# Side-chain substitutions in a minibinder for nitrite reductase

Target, nitrite reductase (NO-forming): MTNSLPRTAAAILLLASAGTAGAADLDGAALFETHCSACHNAGGIGTPGFAPPLDRPEFWQELGDNAPKYIAGVVTKGQNAQITVRGESYAGTMMPPVPGASDEELAAITTWVLDDLGKTDKTVTPEDIAAARSGMTIADVKAMRPATE

Starting minibinder: SEKEKAVNFIKELFEKFGVSDETKKLWMEFIKELAKELNDKEFILAMMSLGLMIFMIFGGEKARKDHKMIEKLLKLIEKVDMEEFFQEILNYN

All structures and binding changes described here are computed predictions, not measurements.

## Design 1: L34M/S49F/L52F

In the starting binder, Leu34 on helix 2 contacts target Asn80 and Ile138. On helix 3, Ser49 hydrogen-bonds to the backbone of target Gly92, and Leu52 rests against target Phe50. The substitutions are expected to reduce affinity, leaving the starting binder as the current lead. Met34 trades Ile138 for target Met94, and both phenylalanines meet Phe50. Phe49 cannot keep the hydrogen bond, which the extra nonpolar contact may not repay.

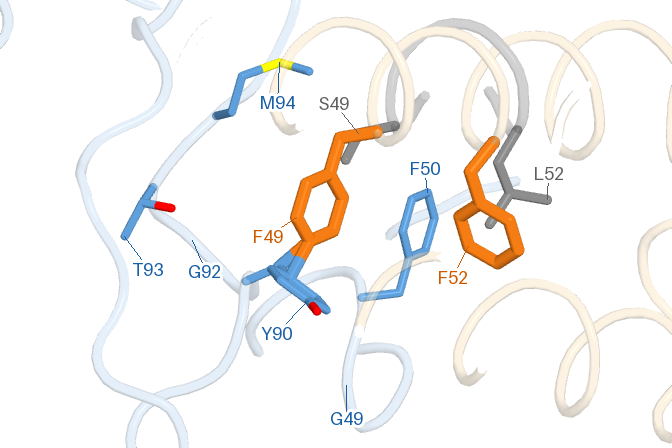
S49F and L52F near target Phe50, Gly92 and Met94, with old side chains gray, new ones orange and target residues blue. Dashes in these pictures mark polar contacts in a single prediction; the description keeps to bonds found in a majority of the models.

## Design 2: E33M/A46L/S49Q

Binder Glu33 lies against target Ile138, Ala46 grazes target Met94, and Ser49 bonds to the target backbone. The result is a large predicted loss. Leu46 packs on Met94, but Met33 finds no stable partner and Gln49 only brushes the surface. Although glutamine can form hydrogen bonds, it may be too long to reproduce serine's.

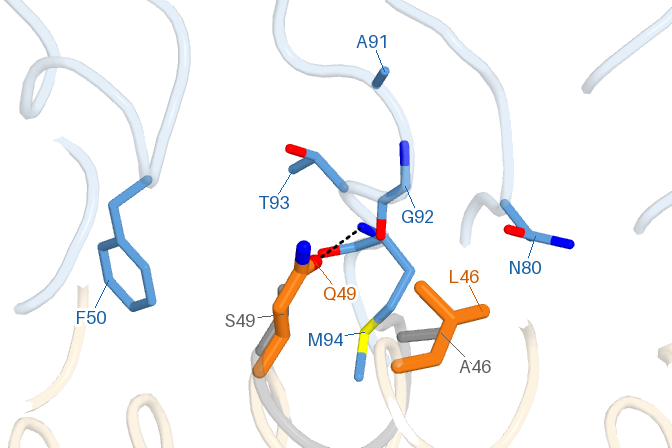
S49Q and A46L near target Phe50, Gly92 and Met94.

## Design 3: L26A/L50Y/R64H

Binder Leu26 covers target Pro97 and Pro99, Leu50 contacts target Pro96, and Arg64 on helix 4 meets target Ala38. Replacing them is predicted to destabilize the complex severely. Tyr50 gains a hydrogen bond to the Met94 backbone, but Ala26 loses Pro99, His64 disengages, and binder Met53 leaves target Phe50. The bulky tyrosine may shift the binder, as new contacts elsewhere also suggest.

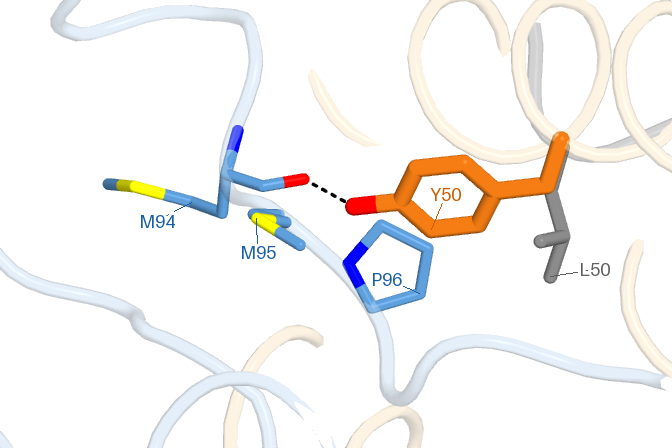
L50Y beside target Met94, Met95 and Pro96, with the old binder laid onto the new pose.

## Design 4: L26E/L45R/I57W

Binder Leu26 sits on the target prolines, while on helix 3 Leu45 has no steady partner and Ile57 skims target Ala38. This combination is expected to enhance affinity and becomes the current lead. Glu26 forms a salt bridge with target Arg133. Trp57 packs on target Pro96 and Pro99 and hydrogen-bonds to the His35 backbone, while Arg45 makes no lasting contact. Charge pairing and an indole ring stacked against prolines could both contribute.

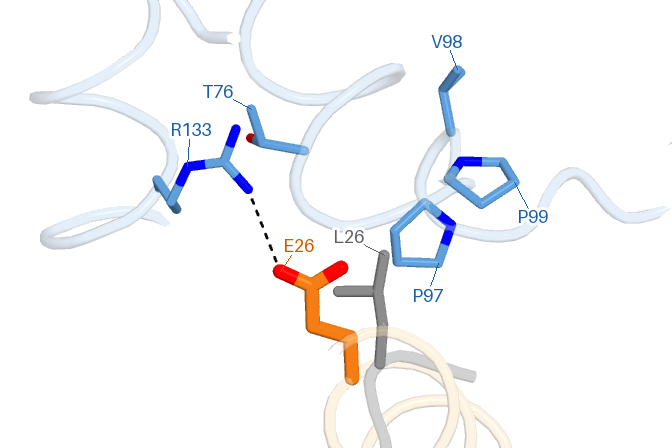
L26E among target Pro97, Pro99 and Arg133.

## Design 5: L38I/L50D/W57Y

The lead's loop residue Leu38 grazes target Asn80, Leu50 contacts target Met94 and Pro96, and Trp57 spans target His35 and the prolines. The substitutions are predicted to be very damaging. Ile38 changes little, Tyr57 loses the hydrogen bond and Pro96, and Asp50 scarcely reaches its neighbors. A carboxylate facing this nonpolar patch probably sheds water without gaining a partner.

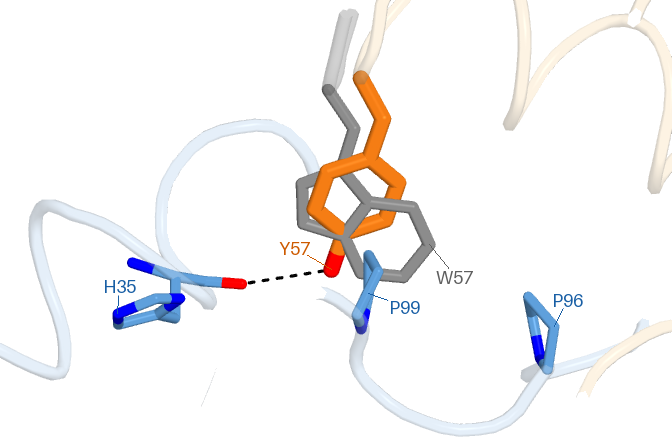
W57Y beside target His35, Pro96 and Pro99.

## Design 6: F30M/L52Y

Binder Phe30 on helix 2 covers target Gly78, Met94 through Pro97, and Ile138; Leu52 meets target Phe50. Affinity is expected to fall. Met30 keeps only Met94, Pro96 and Ile138, and Tyr52 gains no new partner. Methionine's flexibility or the extra bulk at 52 may be responsible.

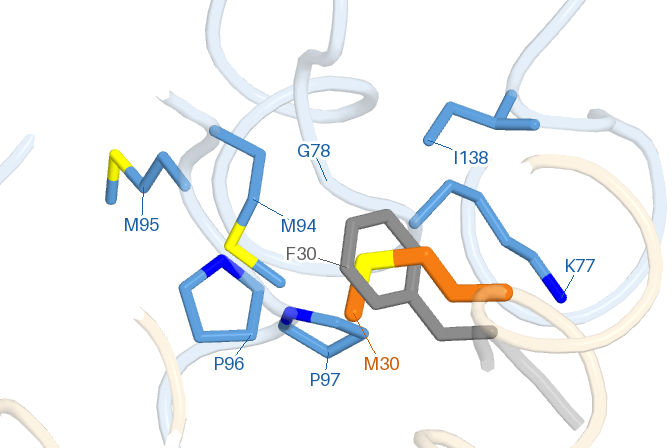
F30M near target Gly78, Met94, Pro96, Pro97 and Ile138.

## Design 7: W27Y/L38F/W57I

Binder Trp27 on helix 2 packs against all three target prolines, 96, 97 and 99, and hydrogen-bonds to the Pro97 backbone. Trp57 bonds to target His35, and Leu38 brushes target Asn80. The design gives a predicted loss. Phe38 settles on Asn80, but Tyr27 retains only Pro96 and Ile57 just reaches Pro99. Removing both indoles sacrifices two hydrogen bonds and much proline packing, the likely cause.

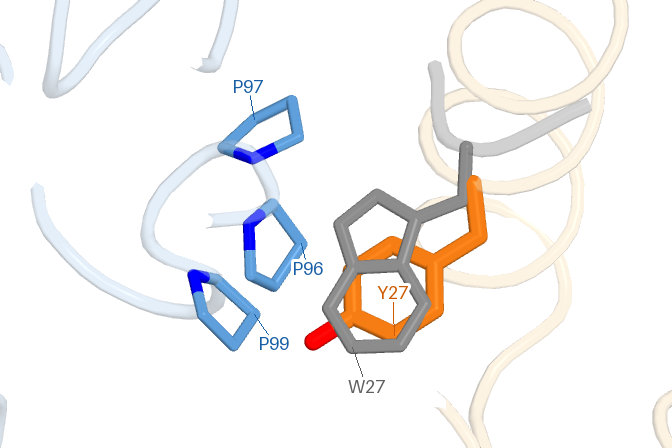
W27Y against target Pro96, Pro97 and Pro99.

## Design 8: E26K/E37Y/F58L

Binder Glu26 pairs with target Arg133, Glu37 lightly touches target Asn80, and Phe58 rests on target Pro99. These substitutions are predicted to destabilize the complex greatly. No reliable binding mode emerges, so new contacts cannot be assigned. Repulsion between Lys26 and Arg133 is one plausible contributor.

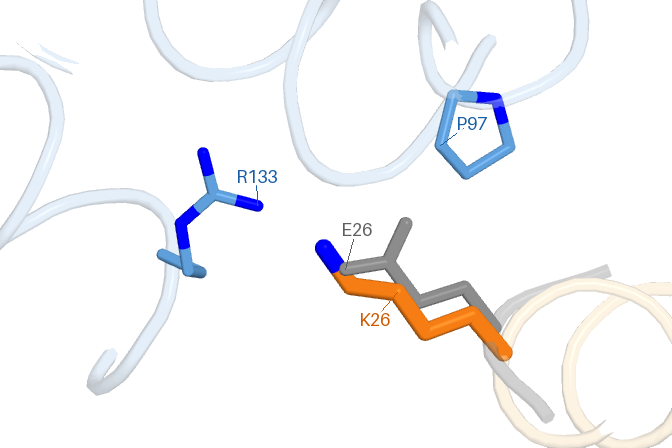
E26K near target Pro97 and Arg133, with the variant laid onto the earlier design's pose.

## Design 9: F30V/L34F/M53E

Binder Phe30 covers the target's proline-rich loop, Leu34 meets target Asn80, and Met53 contacts target Phe50, Met94 and Pro96. The changes are expected to reduce affinity. Phe34 spreads over more of the target, but Val30 covers less and Glu53 keeps only Phe50. As in design 5, an acid may be poorly suited to this nonpolar surface.

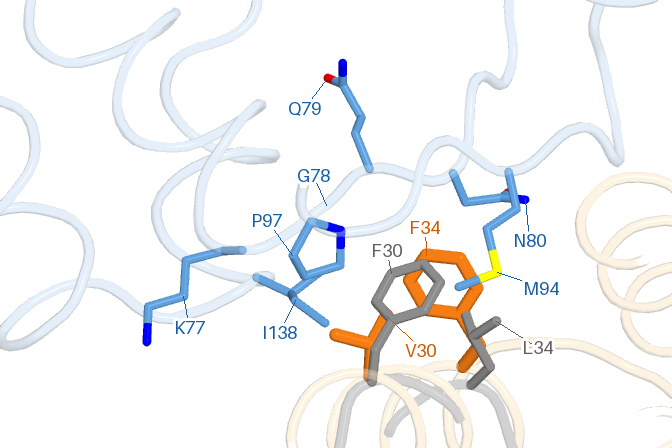
F30V and L34F near target Asn80, Met94, Pro97 and Ile138.

## Design 10: K25R/M53S

Binder Lys25 has no steady target contact, whereas Met53 lies among target Phe50, Met94 and Pro96. The pair is predicted to be advantageous, and this design becomes the current lead. Arg25 stays unengaged and Ser53 touches only Pro96. However, binder Ser49 gains a hydrogen bond to the Met94 backbone, Trp57 adds target Val98, and Leu34 regains target Ile138. A small, neutral residue may let helix 3 seat better.

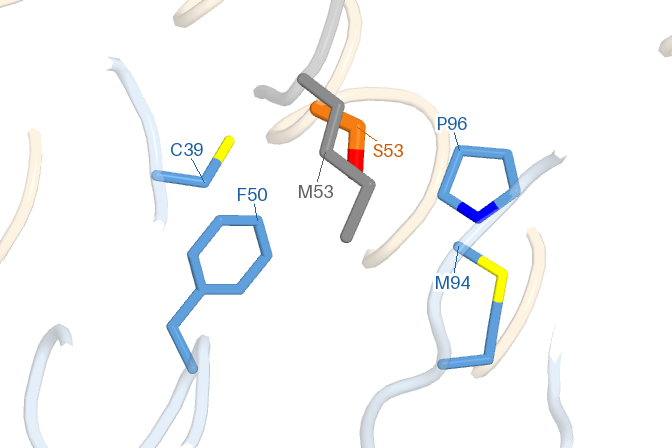
M53S near target Cys39, Phe50, Met94 and Pro96.

## Design 11: T23D/F58Y/R64Q

Binder Thr23 and Phe58 both contact target Pro99, and Arg64 meets target Ala38. The substitutions are predicted to be tolerated, and the lead stands. Asp23 and Gln64 keep their partners, while Tyr58 loosens and some helix 2 packing disappears. These positions, probably peripheral, seem to accept polar groups.

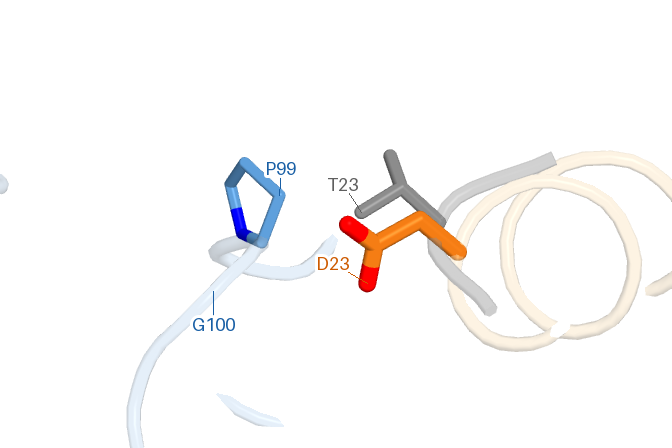
T23D beside target Pro99 and Gly100.

## Design 12: F30K/M56R

Binder Phe30 lies over the proline-rich loop, and Met56 contacts target Ala38 and Cys39. Affinity is expected to drop sharply. Arg56 adds hydrogen bonds to target Thr47 and the Ala38 backbone, but Lys30 brings a positive charge close to target Lys77, and binder Glu33 and Leu34 lose target Ile138. Repulsion and lost packing probably outweigh the new bonds.

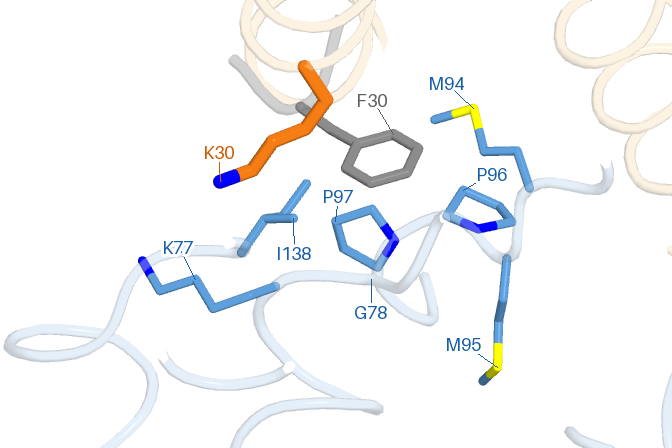
F30K near target Lys77, Pro97 and Ile138.

## Design 13: L34A/H67E

Binder Leu34 bridges target Asn80 and Ile138, while His67 on helix 5 has no stable partner. The outcome is a predicted loss. Ala34 touches only target Met94, and Glu67 remains unengaged. Alanine is probably too short to span the gap that leucine fills.

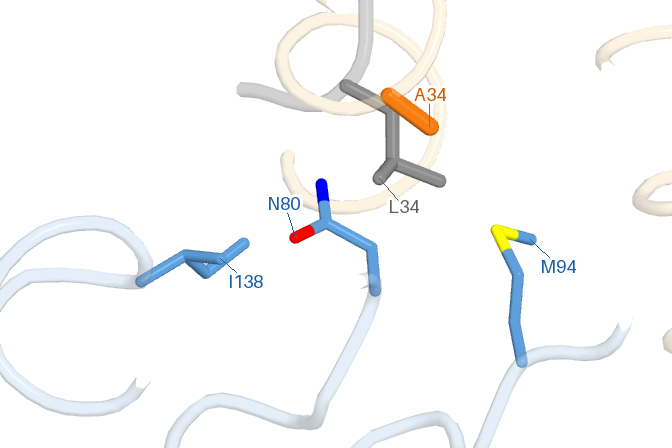
L34A among target Asn80, Met94 and Ile138.

## Design 14: L38A/H67Y/E71S

Binder Leu38 skims target Asn80; His67 and Glu71 make no lasting target contact. Predicted affinity is essentially unchanged, so the lead is kept. None of the new side chains engages the target, consistent with positions outside the main interface.

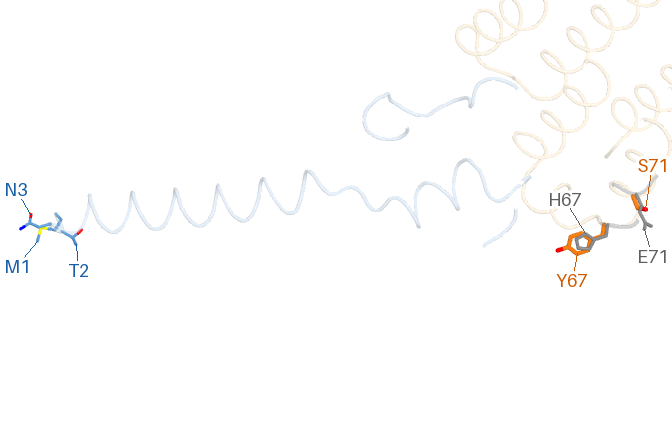
H67Y and E71S with target Met1, Thr2 and Asn3.

## Design 15: L50T/W57F

Binder Leu50 contacts target Met94 and Pro96, while Trp57 bonds to target His35 and covers Pro96, Val98 and Pro99. The pair is predicted to be tolerated, without displacing the lead. Thr50 only grazes Met94, and Phe57 keeps just Pro99. The contacts do not explain the absence of a penalty, but the result suggests that the His35 bond is dispensable here.

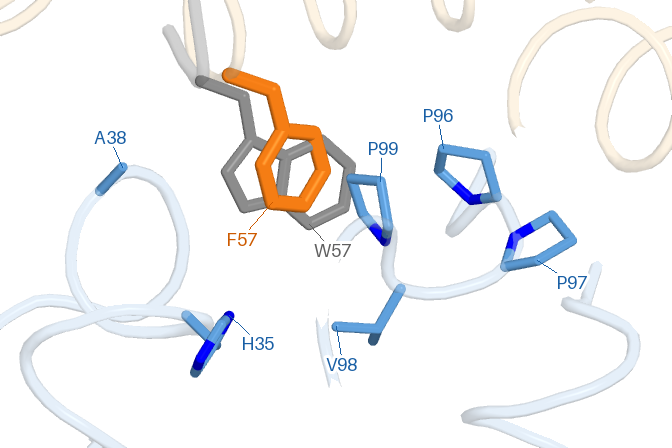
W57F near target His35, Pro96, Val98 and Pro99.

## Design 16: L38V/H67L

Binder Leu38 again starts in light contact with target Asn80, and His67 without a partner. The predicted effect is neutral, and the lead remains. Val38 still brushes Asn80 and Leu67 finds no steady contact, so the interface probably changes little.

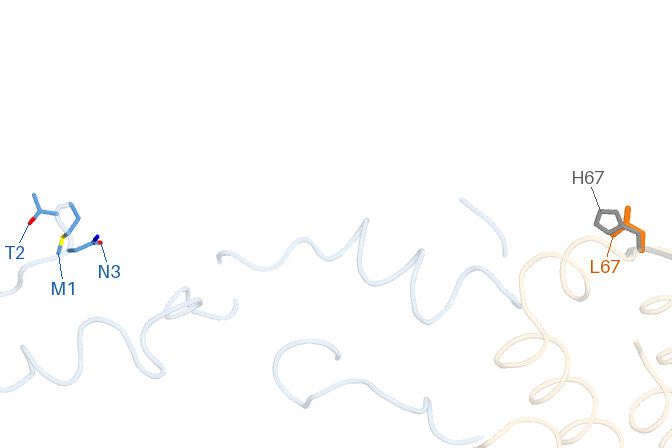
H67L with target Met1, Thr2 and Asn3.

## Design 17: T23N/E26Q/W57H

Binder Thr23 meets target Pro99, Glu26 pairs with target Arg133, and Trp57 spans target His35 and the prolines. The substitutions are predicted to destabilize the complex. Asn23 loosens, His57 retains only Pro99, and Gln26 packs on target Pro97 without a salt bridge. Since positions 23 and 57 accepted other changes in designs 11 and 15, the missing charge is a reasonable suspect.

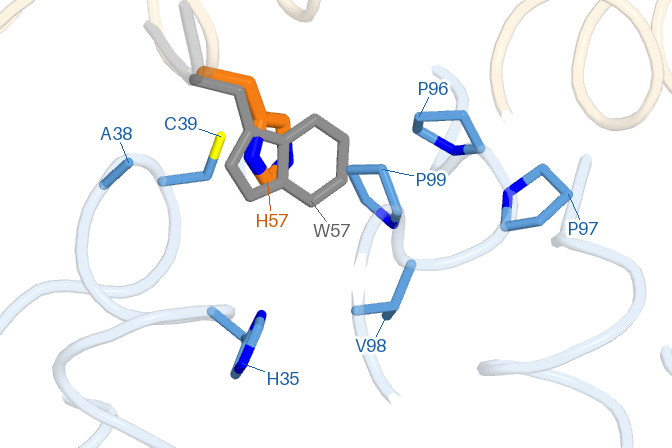
W57H near target His35, Pro96, Val98 and Pro99.

## Design 18: F30I/R45Q/R64S

Binder Phe30 covers target Gly78, Met94, Pro96, Pro97 and Ile138. Arg45 now touches target Gly92, and Arg64 meets target Ala38. The combination is expected to enhance affinity and takes the lead. Ile30 contacts only target Lys77 and Pro97, while Gln45 and Ser64 keep their partners. Binder Glu26 adds Pro97 and Met56 adds target Phe50, hinting at a better overall fit. The contacts do not show why isoleucine fares differently from methionine or valine, and the arginine replacements may account for the gain.

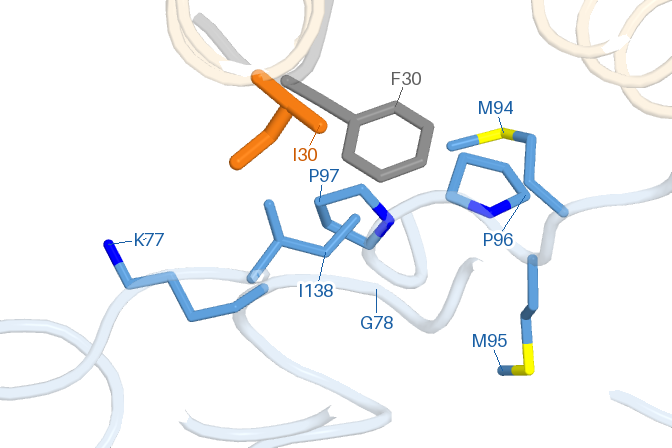
F30I near target Lys77, Gly78, Met94, Pro97 and Ile138.

## What the predictions favor

Design 18 is the best overall, with a confidently modelled interface and a large predicted gain over the start. It carries K25R/L26E/F30I/L45Q/M53S/I57W/R64S.

Final minibinder: SEKEKAVNFIKELFEKFGVSDETKREWMEIIKELAKELNDKEFIQAMMSLGLSIFMWFGGEKASKDHKMIEKLLKLIEKVDMEEFFQEILNYN

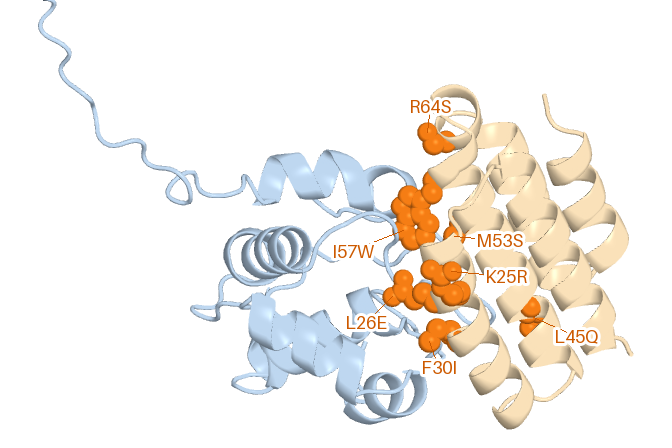
The final complex, with the target pale blue, the binder pale orange and side chains that differ from the start as orange spheres.

The predictions favor a binder that clasps the target's Met94–Pro99 loop between helices 2 and 3. Binder Trp27 and Trp57 supply broad rings for the prolines and hydrogen bonds to the backbone, although phenylalanine can serve at 57 alongside Thr50. An acid at binder position 26 complements target Arg133.

Around this core, the binder does best with a nonpolar residue at 30, leucine at 34 and 52, serine at 49 to bond with the target backbone, and a small neutral residue at 53. Binder Met56 and Leu74 join Leu52 against target Phe50, while positions 38, 67 and 71 appear permissive.

Because every design combines substitutions, these assignments remain inferences. They argue against positive charge at binder positions 26 and 30, acids at 50 and 53, and bulkier residues at 49, 50 and 52.